Researcher: The target is a cytochrome c domain-containing protein from Vibrio: MNKITPILILATSLAYASISHATPLDSAKQNYQSLCSSCHGKLGHGDGIAANGLKETPSNIYQELNSWFETEAELIDVVLNGNEEMPAWGSVLDQQQVKEIFAYIEHINQDK

The starting binder is a nanobody, numbered sequentially along its chain: EVQLVESGGGLVQAGGSLRLSCVASGITISNAVLAWYRQPPGNERDWVATIYQGAPAYADSVKGRFTVSRDNAKNTLYLQMNSLEPEDTATYYCWDMQRNIWGQGTLVTVSS

Computed backbone of the complex, before any changes:
């Protein structure tokens, strides 16, 4: 009678909790695409599919971010408080999230 | 076919209430960015309210009187309008901002 010794293989499997960490750039991309791009376009140039349906042309965000007349703080305030046909986003975005969206717009315009 | 259809407009005396509905078909609104806009007679279209991921935002002129909400099971956006004033007289439109889809509008008339 052959005795089979069960070798208890203690698999210390470290259960990797899938912690969903959105990077600031990934979160900014998602927010821009969900909230902004239909009006402001894929690159923030004000040429989104909804632009022709608006009374005023959506701003070219990329140009405004790179203007020597405009501050980032002023542009953030416009996003949070709204302007005419543009909804106020301050109930769903904070200042840091808007700053990250602007960084995303800068990033995607530098990718050649 | 993707459609948004508003209903619930009508004639109401100042101080009264109405509830507008916007029924979506051909899309699922659960993750959409949805808005109410209005166009007063002879005037430009104004933003009224937006809802995204359960977070509403309101124009200053309607805060405390209007409530936007969503019923995902019925694929319907609502606007509850209380304490109506003659200045609220307008055609009310719902908008899926991401897809650039407008409803045809429902007329609200508030008499003094």
């Amino acid at each position: 009678m052959n005795k089979i010794t069960p070798i208890l293989i203690l698999a210390t499997s470290l259960a990797y909790a899938s912690i969903s960490h959105a990077t600031p750039l990934d979160s900014a991309k998602q927010n821009y695409q969900s909230l902004c791009s239909s009006c402001h376009g894929k690159l923030g140039h004000g040429d989104g599919i909804a632009a022709n349906g608006l009374k005023e042309t959506p701003s070219n965000i990329y140009q405004e971010l790179n203007s020597w007349f405009e501050t980032e703080a002023e542009l953030i305030d416009v996003v949070l408080n709204g302007n005419e046909e543009m909804p106020a986003w301050g109930s769903v975005l904070d200042q840091q999230q808007v700053k990250e969206i602007f960084a995303y717009i800068e990033h995607i315009n530098q990718d050649k | 076919e993707v459609q948004l259809v508003e209903s619930g407009g009508g004639l109401v005396q100042a101080g009264g209430s109405l509830r507008l509905s916007c029924v979506a078909s051909g899309i699922t609104i659960s993750n959409a960015v949805l808005a109410w806009y209005r166009q007063p007679p002879g005037n430009e279209r104004d933003w009224v309210a937006t809802i995204y991921q359960g977070a509403p935002a309101y124009a200053d002129s309607v805060k405390g009187r209007f409530t936007v909400s969503r019923d995902n099971a019925k694929n319907t956006l609502y606007l509850q309008m209380n304490s109506l004033e003659p200045e609220d007289t307008a055609t009310y439109y719902c908008w899926d901002m991401q897809r650039n889809i407008w409803g045809q509008g429902t007329l609200v008339t508030v008499s003094s």

Where do they meet?

Modeller: The nanobody's CDR loops and framework cover a helical stretch of the target around Leu35 and loops around Ala50 and Trp89. Nothing here rests on binding measurements; every structure and outcome is predicted. Each design edits the template, meaning the best binder so far.

Researcher: Would alanine in place of Pro56, with isoleucine in place of Met97, be a gain or a loss for binding?

Modeller: A large predicted loss. In CDR2, Pro56 makes a backbone hydrogen bond to target Ser91. In CDR3, Met97 makes one to target Ser38 and lies against Pro87 and Trp89. The variant has no reliable pose, and neither edit can be blamed individually.

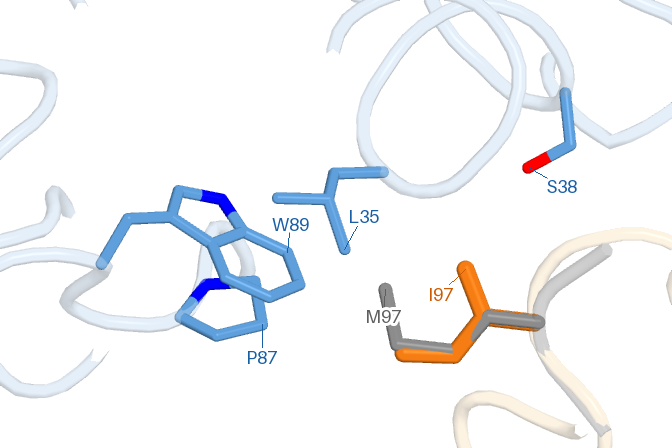
Isoleucine in place of Met97, overlaid on the template's pose, with the old side chain gray, the new one orange, and target Leu35, Ser38, Pro87 and Trp89 blue. In every panel, a dashed line is a polar contact in that particular model; only those that persist from model to model count as bonds in the text.

Researcher: Compare phenylalanine in place of Ala57 with the template. Which binds more tightly?

Modeller: The template, by a wide predicted margin. Ala57, in CDR2, only grazes target Ala88 and Ser91. The ring may not fit in this setting, but its placement is too uncertain to tell.

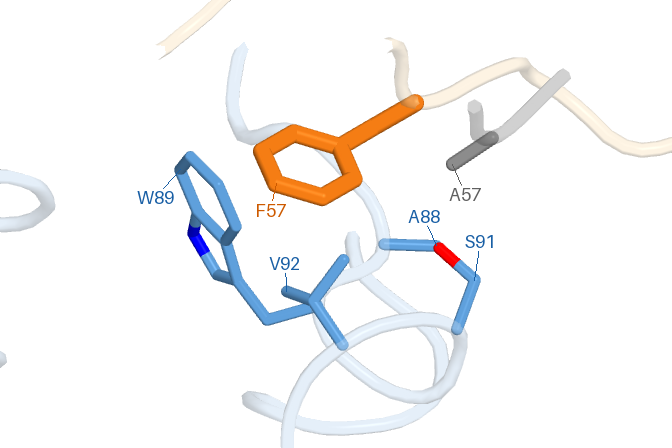
Phenylalanine in place of Ala57, with target Ala88, Trp89, Ser91 and Val92.

Researcher: Would you expect methionine in place of Trp95 to help engagement?

Modeller: No, it should hinder it severely. This CDR3 tryptophan rests on target Ala50, and no dependable pose emerges without it. A flexible chain may be a poor substitute for a broad, rigid ring.

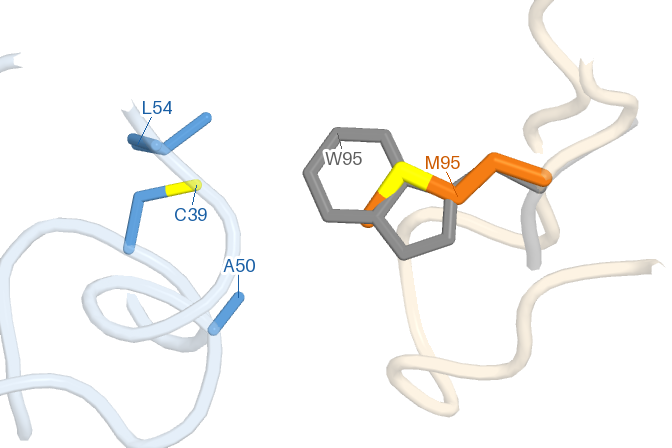
Methionine in place of Trp95, with target Cys39, Ala50 and Leu54.

Researcher: What consequence does methionine in place of Tyr52 have?

Modeller: Predicted binding weakens. Tyr52, in CDR2, leans on target Leu35. Methionine is also hydrophobic, but the variant's pose is uncertain, so contacts offer no explanation.

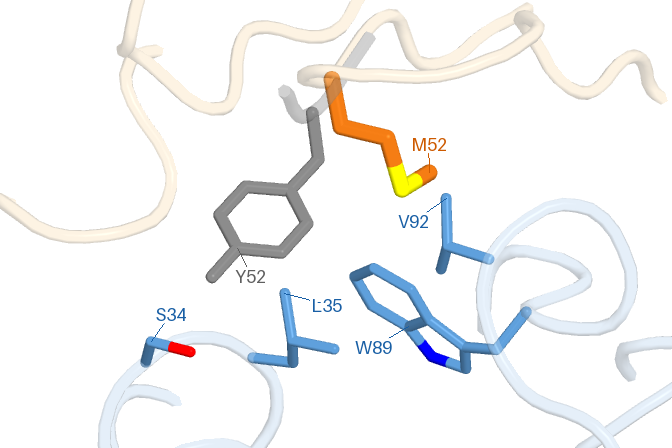
Methionine in place of Tyr52, with target Ser34, Leu35, Trp89 and Val92.

Researcher: Is tyrosine in place of Pro56 a gain or a loss?

Modeller: A predicted loss, with no trustworthy pose. Proline restricts the backbone, which may hold the loop ready for its hydrogen bond to target Ser91.

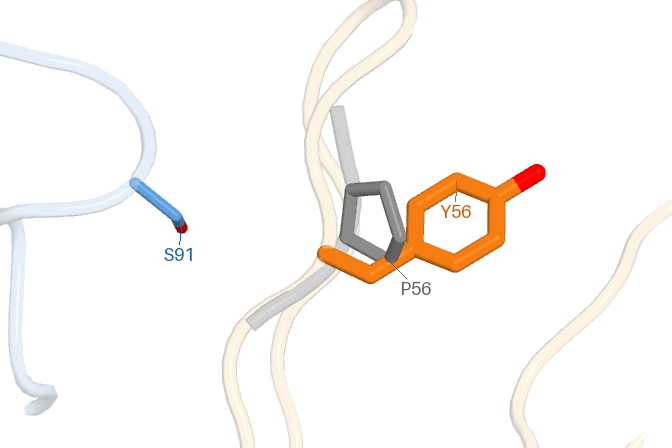
Tyrosine in place of Pro56, with target Ser91.

Researcher: Which binds more tightly, the template or a design with glutamate in place of Ala57?

Modeller: The template is predicted to. The edit puts a charge where alanine skims target Ala88 and Ser91. Shedding water from that charge could be costly, though the variant cannot be placed reliably.

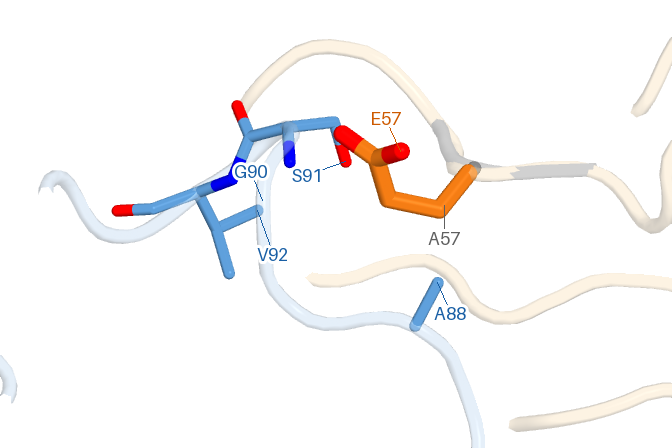
Glutamate in place of Ala57, overlaid on the template's pose, with target Ala88, Gly90, Ser91 and Val92.

Researcher: Would you expect glycine in place of Thr50 to help?

Modeller: Yes, it should, and this design becomes the template. Thr50, in CDR2, touches target Trp89, whereas glycine makes no lasting contact. Binder Tyr52 now meets target Pro87 and Trp89, and framework Trp47 gains a backbone-to-backbone hydrogen bond with target Glu84. Binder Val33 leaves target Leu35 and Trp89, and Met97 loses its bond to target Ser38. The benefit may come from this resettling, or from removing a hydroxyl beside a hydrophobic patch.

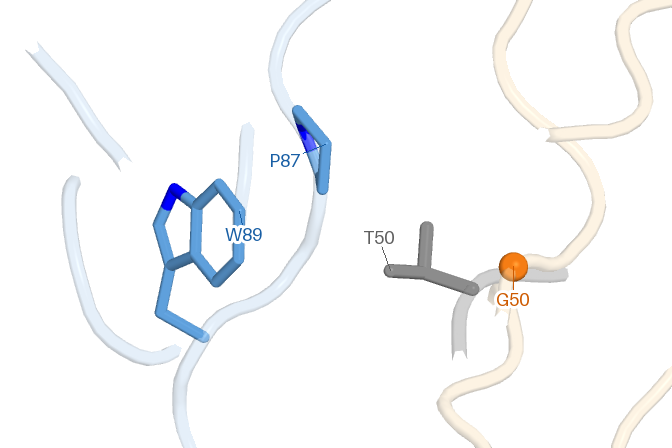
Glycine in place of Thr50, with target Pro87 and Trp89.

Researcher: What follows from arginine in place of Tyr52, with isoleucine in place of Met97?

Modeller: Predicted binding becomes much weaker. In this template, Tyr52 covers target Pro87 and Trp89, and Met97 touches target Cys39. Both contacts are disturbed at once, and without a credible pose I cannot divide the blame.

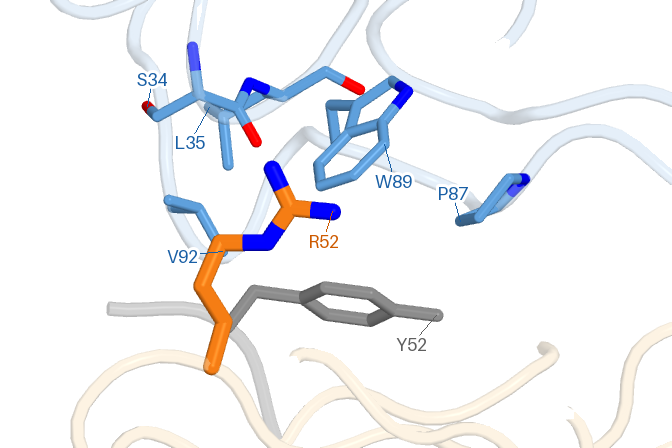
Arginine in place of Tyr52, overlaid on the template's pose, with target Leu35, Pro87, Trp89 and Val92.

Researcher: Would valine in place of Gly50 be a gain or a loss?

Modeller: Neither, as modelled, so glycine stays. Valine restores contact with target Trp89, binder Val33 meets target Ser34 and Leu35, and Met97 regains its bond to target Ser38. In exchange, the Trp47 bond and Tyr52 contacts that came with glycine disappear. Valine is about threonine's size, which suggests that the hydroxyl, more than bulk, is threonine's drawback.

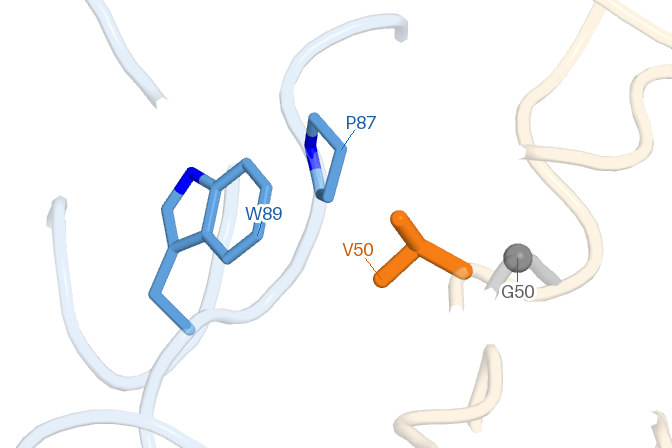
Valine in place of Gly50, with target Pro87 and Trp89.

Researcher: Compare arginine in place of Asn100 with the template. Which binds more tightly?

Modeller: The template, by far, in the predictions. Asn100, in CDR3, sits against target Ala50. A long, charged side chain may not suit that close approach, though the variant yields no convincing pose.

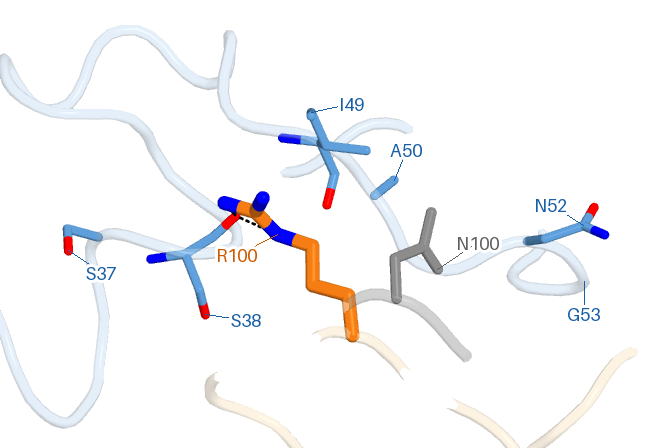
Arginine in place of Asn100, with target Ser38, Ile49, Ala50 and Gly53.

Researcher: Should threonine in place of Tyr52 help engagement?

Modeller: No, it should hinder it greatly. Tyrosine's ring lies on target Pro87 and Trp89. The threonine variant has no settled pose, leaving the cause open.

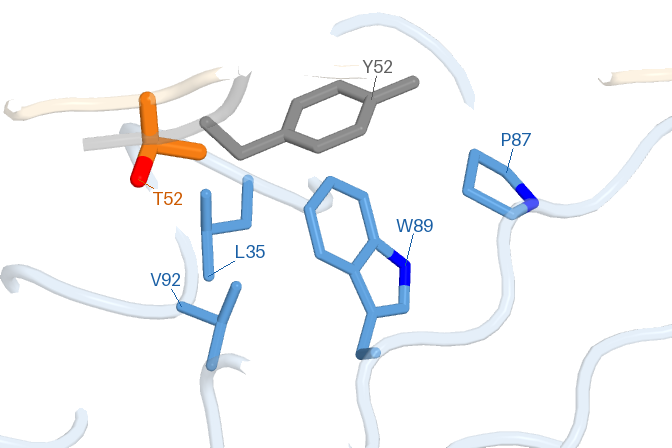
Threonine in place of Tyr52, with target Leu35, Pro87, Trp89 and Val92.

Researcher: What does alanine in place of Pro56 do by itself?

Modeller: It weakens predicted binding, although the backbone bond to target Ser91 survives. Binder Trp47 loses contact with target Glu85, and Tyr52 with target Pro87 and Trp89. Binder Val33 gains target Ser34 and Leu35, and framework Glu44 forms a salt bridge with target Lys55. As with tyrosine here, the missing ingredient may be proline's rigidity.

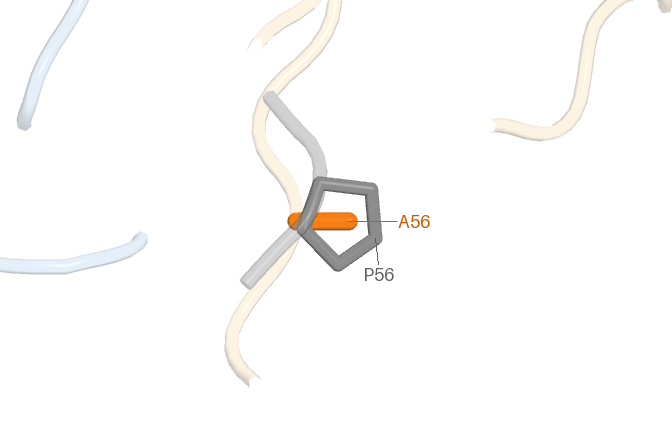
Alanine in place of Pro56, with no target residue close enough to draw.

Researcher: Is arginine in place of Gln53 a gain or a loss?

Modeller: A predicted loss. Gln53, in CDR2, hydrogen-bonds to target Asn31 and Ser34 and touches Leu35. Arginine keeps all that and adds packing against Asn31, but binder Pro56 loses its bond to target Ser91. The longer side chain may shift the loop.

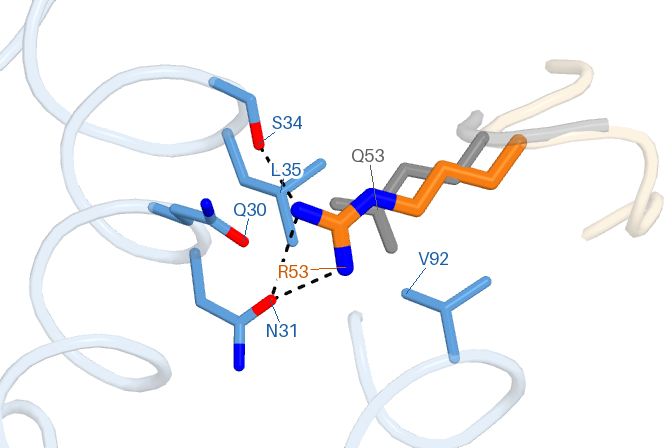
Arginine in place of Gln53, with target Asn31, Ser34 and Leu35.

Researcher: Which binds more tightly, the template or a design with arginine in place of Tyr52 and serine in place of Met97?

Modeller: The template is strongly favored in the predictions. The edits replace the side chains meeting target Pro87, Trp89 and Cys39, and no firm pose results. Arginine at 52 is never tested alone, so its share is unknown.

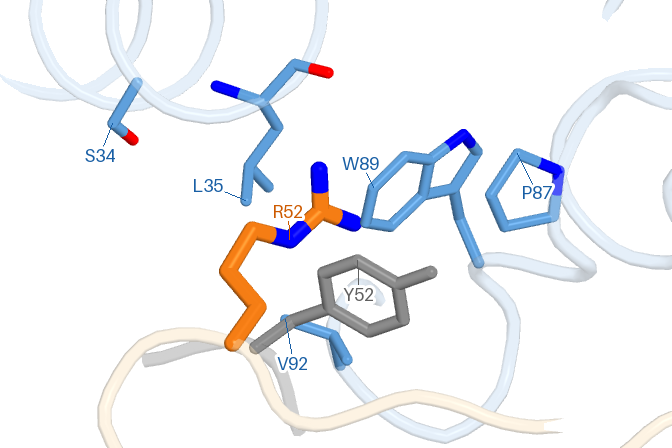
Arginine in place of Tyr52, overlaid on the template's pose, with target Leu35, Pro87, Trp89 and Val92.

Researcher: Would you expect aspartate in place of Gln53 to help?

Modeller: No, it should hinder binding. The shorter aspartate hardly reaches target Asn31, Ser34 and Leu35, and glutamine's hydrogen bonds are gone, though binder Glu44 gains a salt bridge to target Lys55. Taken with arginine, this suggests that a neutral side chain of glutamine's length suits the spot.

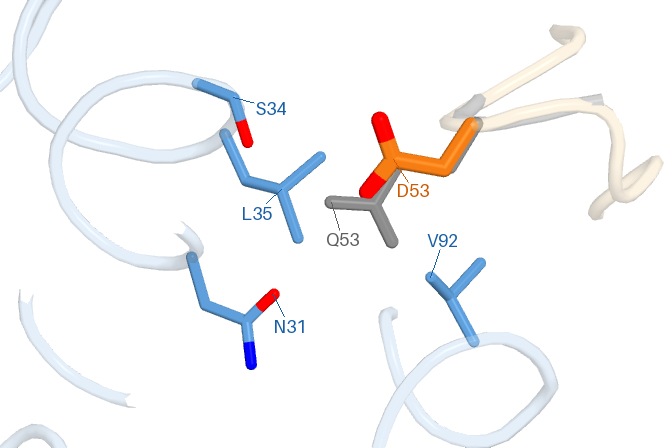
Aspartate in place of Gln53, with target Asn31, Ser34 and Leu35.

Researcher: What consequence does phenylalanine in place of Ala57 have, together with lysine in place of Gln98?

Modeller: Predicted binding becomes far weaker. Ala57 only brushes target Ala88 and Ser91, as CDR3's Gln98 does target Ser38 and Ile49. Such light contacts explain little, and the variant's pose is unresolved.

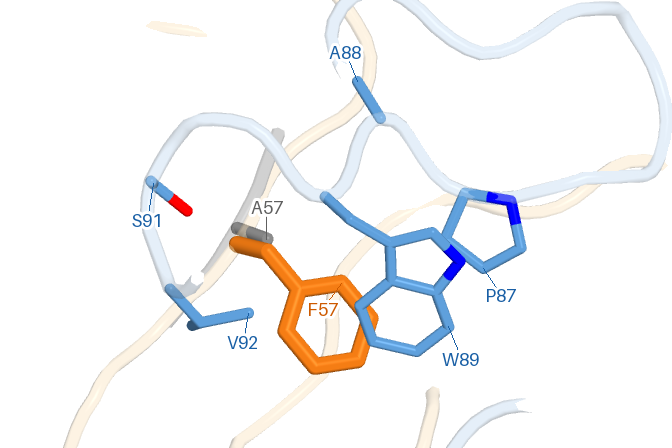
Phenylalanine in place of Ala57, with target Pro87, Ala88, Trp89, Ser91 and Val92.

Researcher: Would lysine in place of Ala55, with phenylalanine in place of Ala57, be a gain or a loss?

Modeller: A predicted gain, and both edits enter the template. Binder Ala55, in CDR2, has no stable contact, but lysine reaches target Val92. Phe57 spreads over target Pro87, Trp89 and Val92, a hydrophobic surface suited to a ring. Binder Tyr52 leaves target Pro87 and hydrogen-bonds to Asn31, Val33 meets target Ser34, and Glu44 pairs with the target's Lys55, while Trp47 lets go of target Glu84 and Glu85. Given its earlier losses, phenylalanine seems to depend on its neighbours, perhaps binder Lys55 and Gly50, but neither edit earns the credit alone.

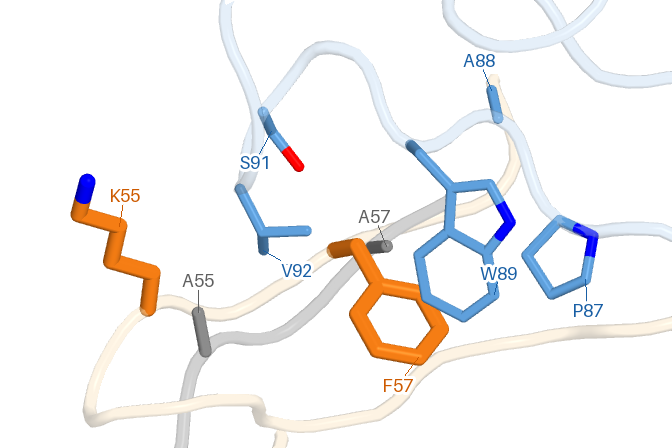
Lysine in place of Ala55 and phenylalanine in place of Ala57, with target Pro87, Trp89, Ser91 and Val92.

Researcher: Compare isoleucine in place of Phe57 with the template. Which binds more tightly?

Modeller: The template is expected to. Isoleucine keeps target Trp89 and Val92 and adds Ser91, but misses Pro87. Binder Tyr52 moves from target Asn31 and Ser34 back to Pro87 and Trp89, Trp47 regains its bond to target Glu84, and Val33 leaves target Ser34. In this setting, a flat ring probably covers the patch better than a branched chain.

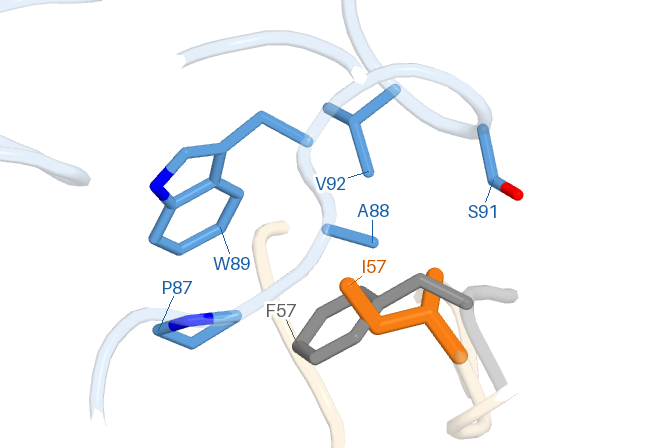
Isoleucine in place of Phe57, with target Pro87, Trp89, Ser91 and Val92.

Researcher: Would you expect alanine in place of Tyr52 to help?

Modeller: Yes, it should, and the edit is kept. Tyrosine bonds to target Asn31 and touches Ser34, Leu35 and Val92, while alanine retains only Val92. However, binder Gln53 picks up the bond to Asn31, Met97 meets target Pro87, and Gln98 bonds to the backbone of target Ser34. Binder Val33 loses target Ser34, and Phe57 loses target Val92. The earlier replacements at 52 all come in templates lacking Phe57. With that ring on target Pro87 and Trp89, tyrosine may be dispensable, and trimming it may let its neighbours settle.

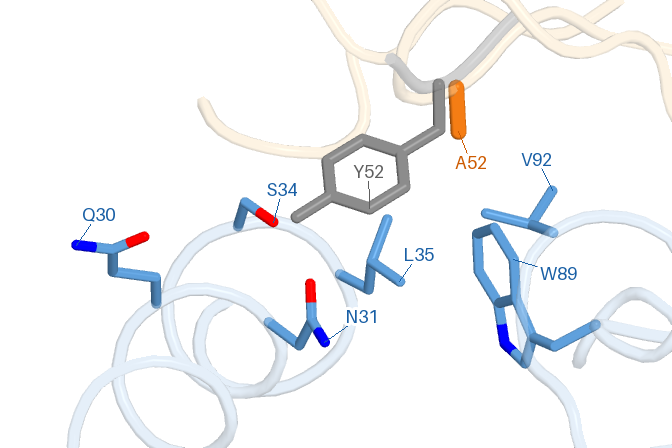
Alanine in place of Tyr52, with target Asn31, Ser34, Leu35 and Val92.

Researcher: Which design is best overall?

Modeller: That one, carrying Gly50, Ala52, Lys55 and Phe57. It is predicted to bind far better than the start, with a confidently modelled interface: EVQLVESGGGLVQAGGSLRLSCVASGITISNAVLAWYRQPPGNERDWVAGIAQGKPFYADSVKGRFTVSRDNAKNTLYLQMNSLEPEDTATYYCWDMQRNIWGQGTLVTVSS

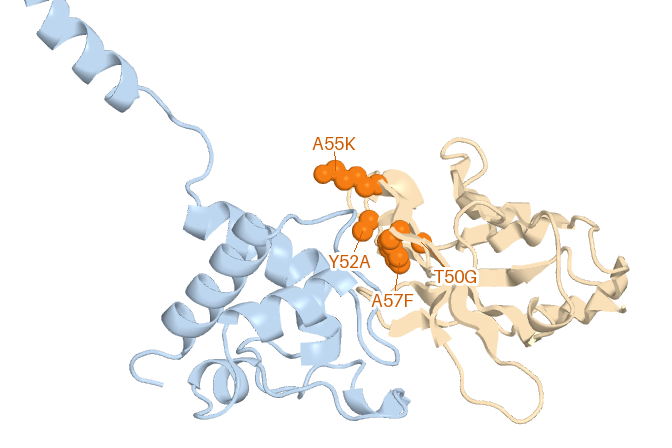
The whole final complex, with the target pale blue, the binder pale orange, and side chains that differ from the start as orange spheres.

Researcher: What does this target want from a binder?

Modeller: The predictions favor hydrophobic cover for target Pro87, Ala88 and Trp89, supplied by binder Trp47, Phe57 and Met97, with Ala52, Gln53 and Lys55 gathered around target Val92. Phenylalanine at 57 is favored only alongside Gly50 and Lys55, and alanine at 52 is tested only with all three present. Position 50 does better without a hydroxyl.

Around that patch, they favor rigid Pro56 for the bond to target Ser91 and neutral Gln53 for target Asn31. Binder Met97, Gln98 and Asn100 add hydrogen bonds to target Ser38, Ser34 and Ile49. In the framework, Tyr37 and Arg45 hold target Glu85 and Glu44 meets target Lys55, though no edit tests them.

The predictions argue against replacing Pro56, trading Trp95 for methionine, or putting arginine or aspartate at 53, glutamate at 57 or arginine at 100. Above all, they favor choosing the CDR2 side chains together, since a ring that hurts in one setting can carry the interface in another.